# Minibinder against a DUF2513 domain-containing protein from *Croceicoccus marinus*

Target, possibly one domain of the full protein: MTRDMDTVRSLLLAIAGRSSDQAKEPFNDERFSGDELDFYMPLLSERGLIKTEMFNPLGANNIWLSVRLTWDGHDFLDTIRDDEIWRQTKEGVQKAGGFSLDLLKALAKGLVKKKIETHTGVELDL

Starting design, an 81-residue minibinder: SLEEEIEKLKKEIIEMLEEAIKLDPDKANFYRRIIKAAKGKDYTEEGLKNVDKMYEIAEHILKRARIIHRERERERRRRRQ

All structures and outcomes here are computed, not measured, so real binding could turn out differently.

## Helix 2 and both ends of helix 3

Trial 1 made the change Arg33His in the binder's helix 2. In the starting design, which was the first current lead, Arg33 lay against the target's Asn61, and its side chain hydrogen-bonded to the backbone of the target's Asn62. With histidine there, computed binding went down, and the starting design stayed the current lead. The model gave no pose it trusted, so the new contacts can't be read. Histidine is shorter and less reliably charged than arginine, which may have cost the contact with the two asparagines.

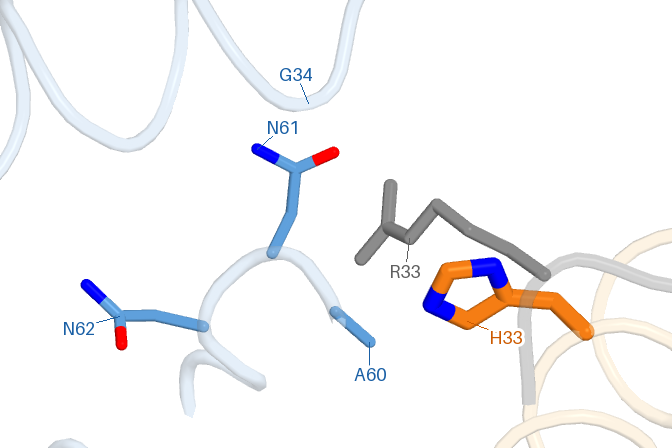
Close-up of Arg33His with the target's Gly34, Ala60, Asn61 and Asn62; the old side chain is gray, the new one orange and the target's residues blue. Each close-up shows one of several predicted models, with close polar atoms joined by dashes; the text counts only contacts that most of the models share.

Trial 2 joined two changes in the binder's helix 3, Met54Ala/Arg64Tyr. Met54 sat on the target's Phe55. Further along the helix, Arg64 lay on the target's Glu25 and formed a salt bridge with it. Computed binding went down a long way, and the current lead was kept. No reliable placement came back for either new residue. Alanine offers less apolar surface to Phe55, and tyrosine can't replace arginine's positive charge beside Glu25. Either loss could have mattered, and the trial doesn't separate them.

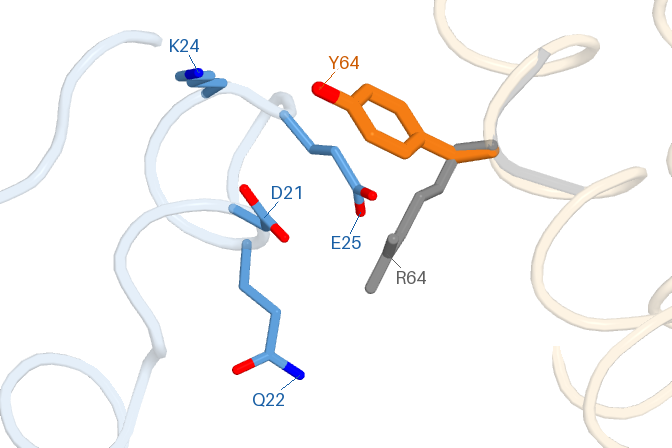
Close-up of Arg64Tyr, laid onto the earlier design's pose, with the target's Asp21, Gln22, Lys24 and Glu25.

Trial 3 returned to helix 2 with Ile34Arg. The binder's Ile34 was only just within reach of the target's Ile63. Down went computed binding, again by a large margin, so this change was not carried forward. The arginine had no trustworthy position in the model. A likely reason is that a charged side chain was a poor match for an apolar neighbor such as Ile63.

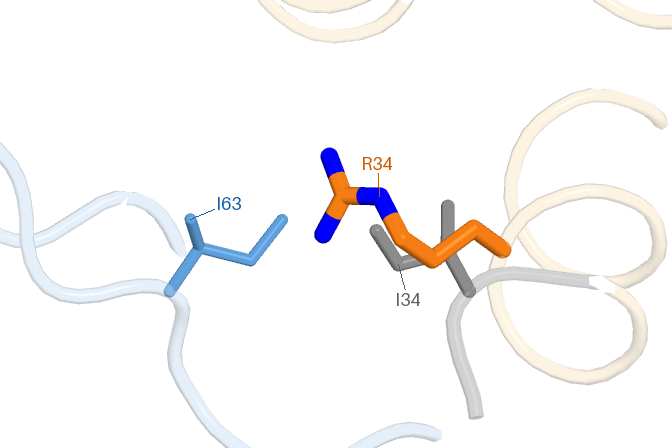
Close-up of Ile34Arg with the target's Ile63.

## The loop before helix 3 and the target's Pro57–Leu58 stretch

Trial 4 was Asp42Pro, in the binder loop between helices 2 and 3. Asp42 rested against the target's Leu58. Computed binding went up by a large margin, and the proline variant became the current lead. Pro42 kept the contact with Leu58. Elsewhere, the binder's Ile34 now packed on the target's Ile63, while Asn50 gained contact with Pro57 and a side-chain hydrogen bond to the backbone of Asn56. Proline is apolar and uncharged, so it probably suited Leu58 better than aspartate did.

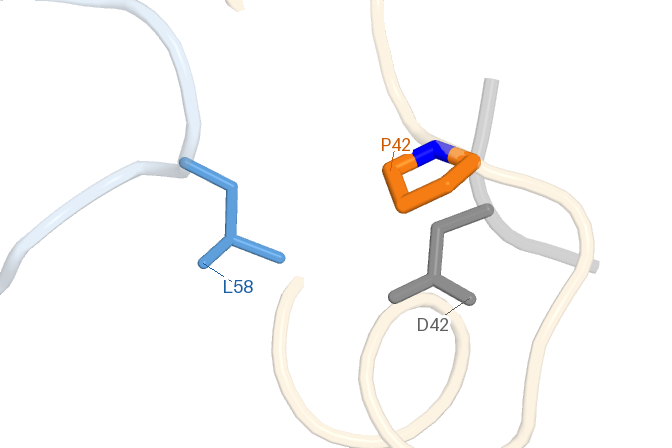
Close-up of Asp42Pro with the target's Leu58.

Trial 5 changed a neighbor in helix 3, Asn50His. In the current lead, the binder's Asn50 touched the target's Phe55, Pro57 and Leu58 and hydrogen-bonded to the backbone of Asn56. The histidine variant took computed binding down sharply, and Asn50 stayed. The model did not settle on a dependable arrangement. Histidine is bulkier than asparagine, and the space among these target residues may have been too small for it.

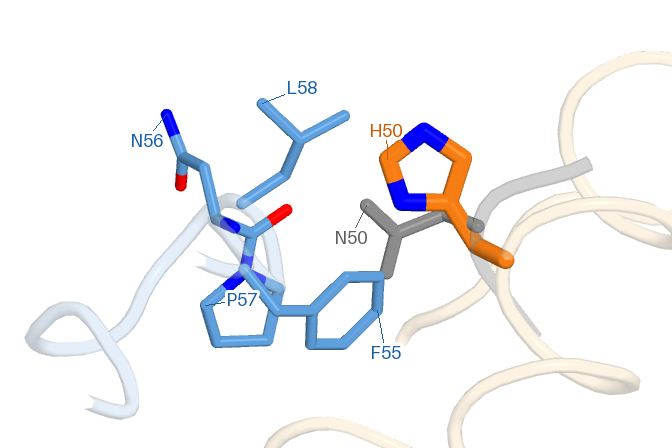
Close-up of Asn50His with the target's Phe55, Asn56, Pro57 and Leu58.

## Helix 3 beside the target's Lys24 and Pro26

Trial 6 paired Gly47Leu/His60Glu, both in the binder's helix 3. Gly47 made only slight contact with the target's Leu58, and the side chain of His60 hydrogen-bonded to the backbone of the target's Lys24. For the pair, computed binding went down far, leaving the current lead unchanged. Leu47 still had little contact with Leu58, and Glu60 merely came near Lys24 without the hydrogen bond. Binder residues Lys27 and Ile57 even gained contacts, with the target's Asn28 and Leu65 respectively. These contacts don't explain so large a drop, and the two changes can't be told apart.

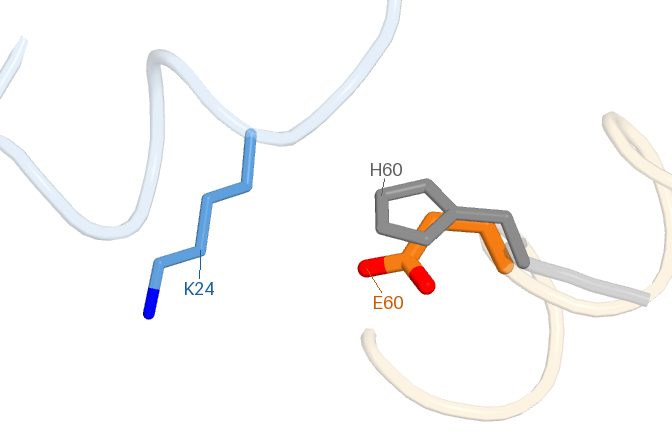
Close-up of His60Glu with the target's Lys24.

Trial 7 took position 60 alone, as His60Met. The starting point was the same: a histidine whose side chain hydrogen-bonded to the backbone of the target's Lys24. This time computed binding went up, and the methionine variant became the current lead. Met60 gave up that hydrogen bond and packed on the target's Pro26 instead. The gain probably came from placing an apolar side chain against an apolar proline.

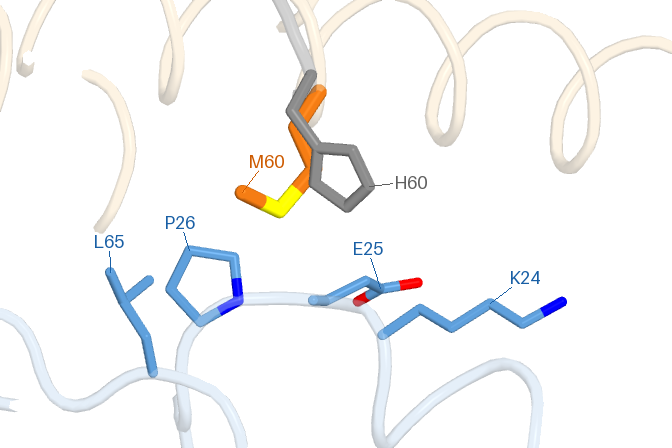
Close-up of His60Met with the target's Lys24, Glu25, Pro26 and Leu65.

## Helix 2 against the target's Pro57 and Ile63

Trial 8 was Ala37Leu, near the end of the binder's helix 2. The small Ala37 packed on the target's Pro57. Computed binding went down by a wide margin, and alanine was retained. Leu37 still touched Pro57, but three other binder contacts vanished: Ile34 with Ile63, Pro42 with Leu58, and Met54 with Pro57. The larger leucine may have pushed the surrounding surfaces apart, even though its own contact survived.

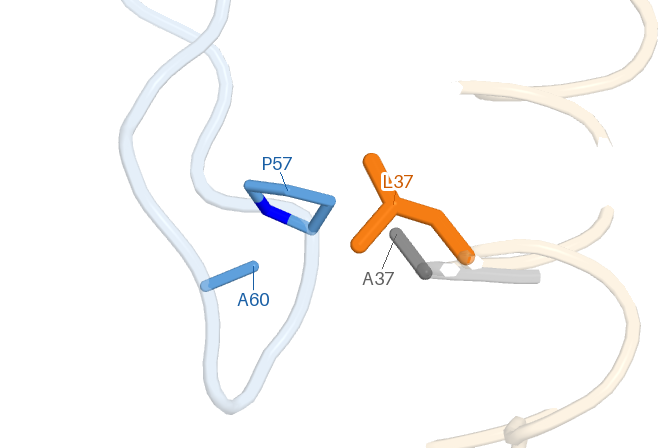
Close-up of Ala37Leu with the target's Pro57 and Ala60.

Trial 9 came back to position 34 with Ile34Phe. In the current lead, the binder's Ile34 packed on the target's Ile63. Computed binding went down, though less steeply than in the previous trial, and isoleucine stayed. Phe34 kept its hold on Ile63, but the binder's Ile57, in helix 3, lost its own contact with that residue. Phenylalanine is larger, so it possibly crowded Ile57 out.

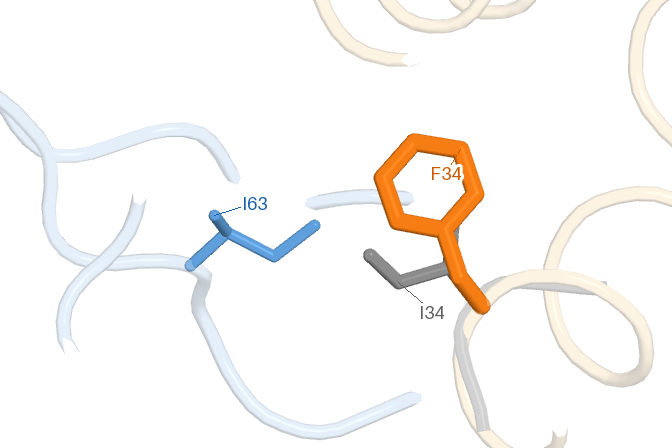
Close-up of Ile34Phe with the target's Ile63.

## Further along helix 3

Trial 10 was Ile68Glu, beyond Arg64 on the binder's helix 3. Ile68 was at the edge of the interface, with only a light touch on the target's Glu25. Computed binding held about level, and the change was not adopted. Glu68 instead sat loosely near the target's Gln22. Around it, the binder's Arg64 exchanged packing on Asp21 for a salt bridge and a side-chain hydrogen bond to that residue's backbone, while Lys27 lost its salt bridge with Glu25 and touched Asn28. With so little contact at position 68 before or after, a small effect is unsurprising.

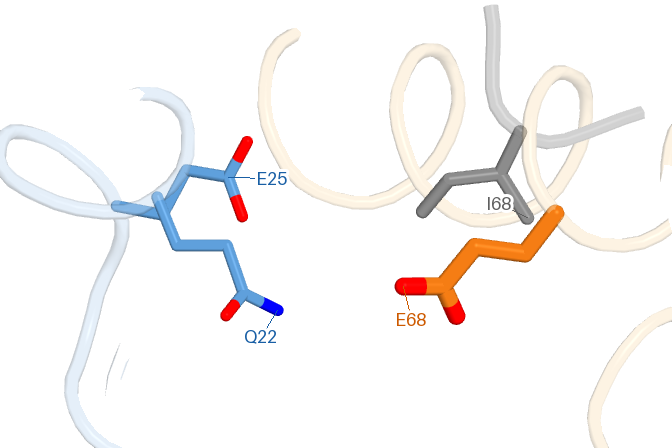
Close-up of Ile68Glu with the target's Gln22 and Glu25.

Trial 11 was Ile61Met, also in helix 3. The binder's Ile61 packed on the target's Pro26. Computed binding barely moved, so the current lead kept its isoleucine. Met61 lay on Pro26 as well. The binder's Lys27 gained contact with Asn28, and the side chain of Arg33 gained a hydrogen bond to the backbone of Asn62. Both side chains at position 61 are apolar and similar in size, which probably made them interchangeable.

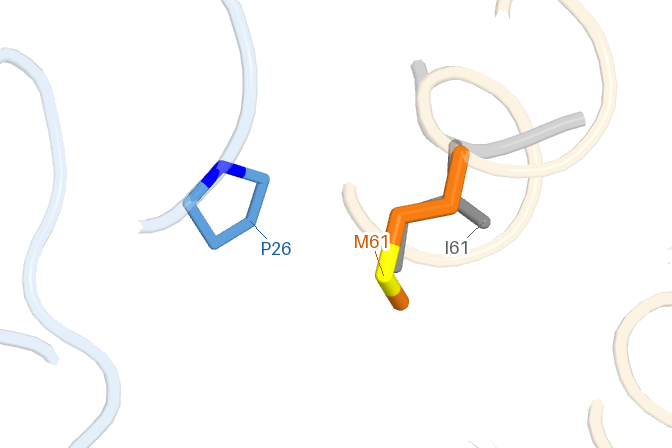
Close-up of Ile61Met with the target's Pro26.

## The middle of helix 3 across the target's Phe55

Trial 12 combined Asn50Tyr/Ile57Met. The binder's Asn50 touched the target's Phe55, Pro57 and Leu58 and hydrogen-bonded through its side chain to the backbone of Asn56. Ile57 packed on Phe55, Ile63 and Leu65. Together the changes sent computed binding down steeply, and neither was kept. The model offered no firm pose to inspect. Tyrosine is much larger than asparagine and may have been too big for the site, but the share owed to methionine is unknown.

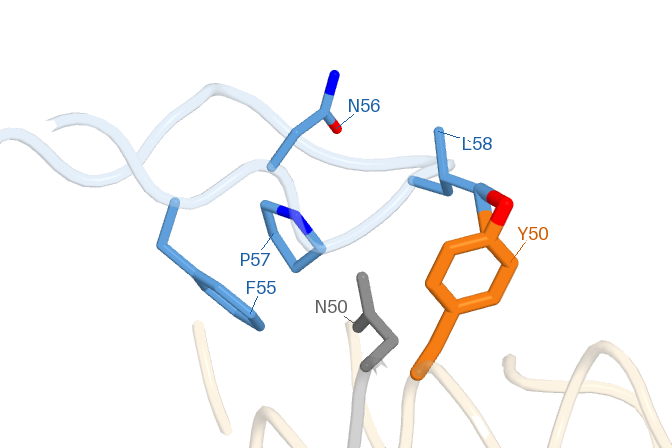
Close-up of Asn50Tyr with the target's Phe55, Asn56, Pro57 and Leu58.

Trial 13 changed position 57 by itself, Ile57Phe. The isoleucine had the same three target neighbors, Phe55, Ile63 and Leu65. Computed binding went far down, and the current lead stood. Phe57 still met all three residues, yet the binder's Ile61 came away from Pro26 and Arg64 no longer packed on Asp21. The extra bulk of phenylalanine likely disturbed the helix's fit beyond position 57.

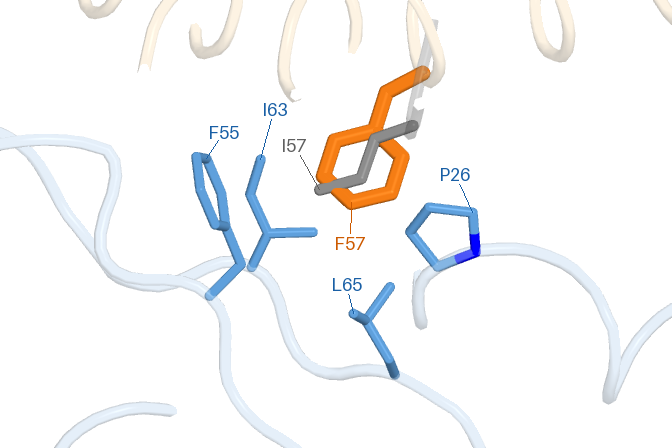
Close-up of Ile57Phe with the target's Pro26, Phe55, Ile63 and Leu65.

Trial 14 was Asn50Phe, at the position where Asn50 combined packing on the target's Phe55, Pro57 and Leu58 with a hydrogen bond to the backbone of Asn56. It brought another large fall: computed binding went down, and asparagine remained. Phe50 packed on the same three residues but lacked the hydrogen bond. The binder's Ala37 also lost Pro57, and both Pro42 and Glu46 lost Leu58. As with histidine, a side chain larger than asparagine was probably hard to fit.

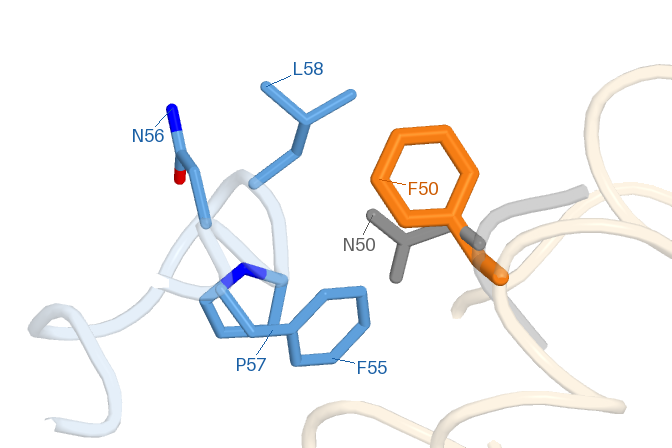
Close-up of Asn50Phe with the target's Phe55, Asn56, Pro57 and Leu58.

## The target's Pro26, Asn28 and acidic residues

Trial 15 joined Phe30Arg, in helix 2, with Ile57Ala, in helix 3. The binder's Phe30 packed on the target's Pro26 and Asn28, and Ile57 on Phe55, Ile63 and Leu65. Computed binding went down heavily, and both original residues were kept. Neither replacement had a pose worth reading. The pair removed an aromatic ring from one site and much apolar surface from the other, so either change may have done the damage.

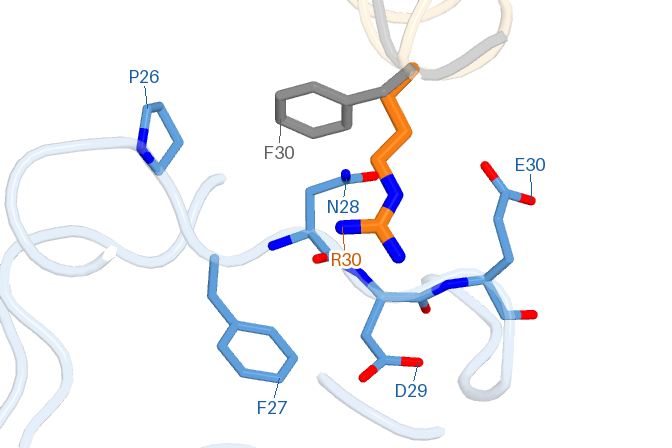
Close-up of Phe30Arg, laid onto the earlier design's pose, with the target's Pro26, Phe27, Asn28, Asp29 and Glu30.

Trial 16 was Lys53Leu/Arg64Glu, both in helix 3. The binder's Lys53 packed on the target's Phe55 and formed a salt bridge with the target's Glu53. Arg64 packed on Asp21 and Glu25, with a salt bridge to Glu25. Computed binding dropped far down, and the current lead was untouched. The predicted complex was too uncertain to give contacts. Glu64 would have set a negative charge beside two acidic residues, a probable source of repulsion, though losing Lys53's charge may have contributed.

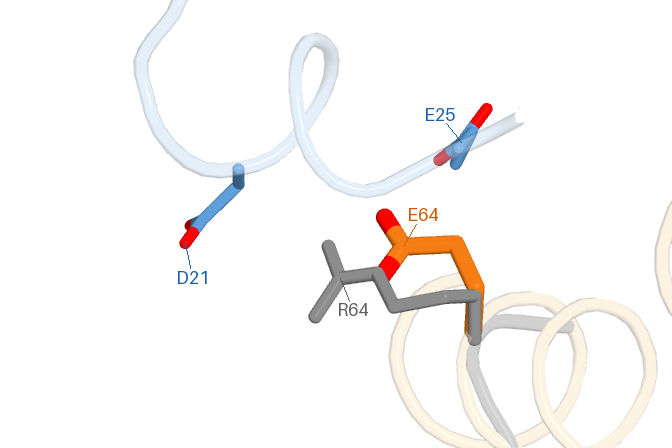
Close-up of Arg64Glu, laid onto the earlier design's pose, with the target's Asp21 and Glu25.

Trial 17 was Ile61Tyr, where the binder's isoleucine packed on the target's Pro26. Computed binding went down by a large amount, and isoleucine was retained. Tyr61 stayed on Pro26, and the binder's Asn29 gained a hydrogen bond with Glu30. Against that, Ile57 lost Ile63, and Arg64 lost its packing on Asp21 and Glu25. Tyrosine is bulkier than either isoleucine or methionine, and probably strained the contacts nearby.

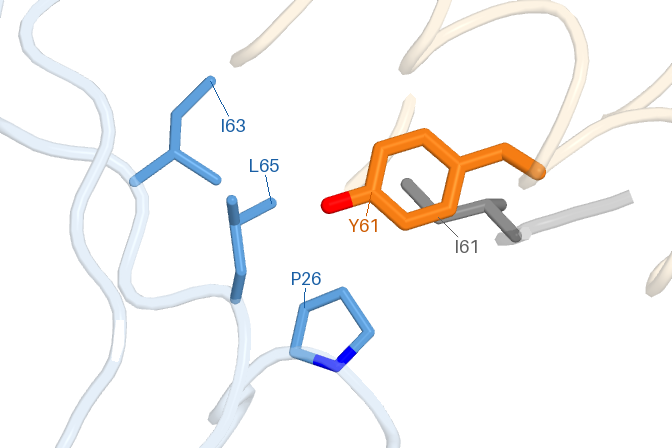
Close-up of Ile61Tyr with the target's Pro26, Ile63 and Leu65.

## Position 30 and the loop at position 41

Trial 18 combined Phe30Trp, in helix 2, with Lys41Gln, in the loop before helix 3. The binder's Phe30 packed on the target's Pro26 and Asn28. Lys41 lay on Pro57, and its side chain hydrogen-bonded to the backbone of Pro57 and Leu58. Computed binding went up, and the double variant became the current lead. Trp30 held the same two residues, while Gln41 packed on Pro57 and Leu58 and kept the hydrogen bond to Leu58's backbone. The binder's Arg64 gained a salt bridge with Asp21 and contact with Gln22. Some contacts were lost: Lys27 with Glu25, Ile34 with Ile63, and Asn50's hydrogen bond to Asn56. Tryptophan's larger aromatic surface may have helped, but the trial doesn't isolate it from glutamine.

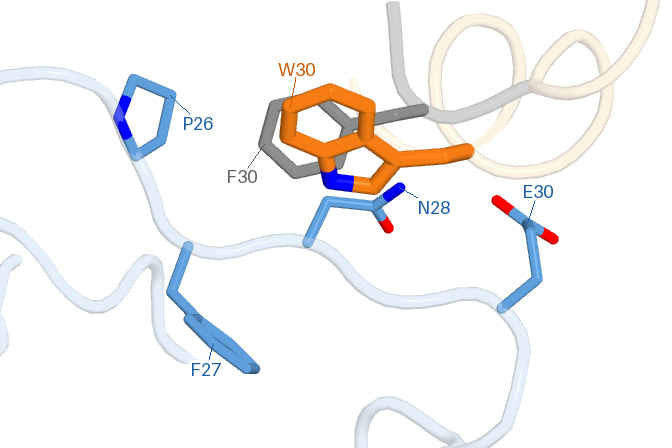
Close-up of Phe30Trp with the target's Pro26, Phe27, Asn28 and Glu30.

The best design overall was this last lead, carrying Phe30Trp, Lys41Gln, Asp42Pro and His60Met. Its computed binding was far above that of the starting design.

Final design: SLEEEIEKLKKEIIEMLEEAIKLDPDKANWYRRIIKAAKGQPYTEEGLKNVDKMYEIAEMILKRARIIHRERERERRRRRQ

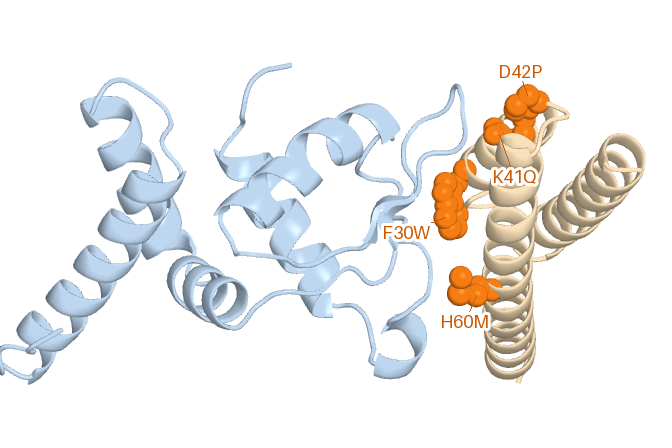
The whole final complex, with the target pale blue, the binder pale orange and the side chains that differ from the start shown as orange spheres.

## What this target wants from a binder

The predictions favored an apolar center on helix 3, with Met54 and Ile57 against the target's Phe55. Ile57 also reached Ile63 and Leu65, and phenylalanine there was clearly unfavorable. Methionine and alanine at 57, and alanine at 54, were only tried alongside other changes, so their own effects remain open.

Close to that center, size mattered. Position 50 favored asparagine over the larger histidine and phenylalanine, and tyrosine also did badly as part of a pair. Asparagine's hydrogen bond to Asn56 was not essential, since the final design lacked it. Position 37 favored small alanine beside Pro57. Position 34 favored isoleucine over arginine or phenylalanine, even though its contact with Ile63 was absent at the end.

Around Pro26, the predictions favored methionine at 60 and a medium-sized apolar residue at 61, where isoleucine and methionine were equivalent but tyrosine was too much. An aromatic residue at 30 covered Pro26 and Asn28. In the loop, proline at 42 suited Leu58, and glutamine at 41 was compatible with Pro57 and Leu58, though its separate value is unknown.

At the acidic edge, a positive charge at 64 matched Asp21 and Glu25. Tyrosine and glutamate there both accompanied large losses, each with a second change present. Arg33 was favored over histidine in the starting design, but was not among the final contacts. Overall, the predictions advised against bulky side chains in the tight central positions, charge facing Ile63, and negative charge near Asp21 and Glu25.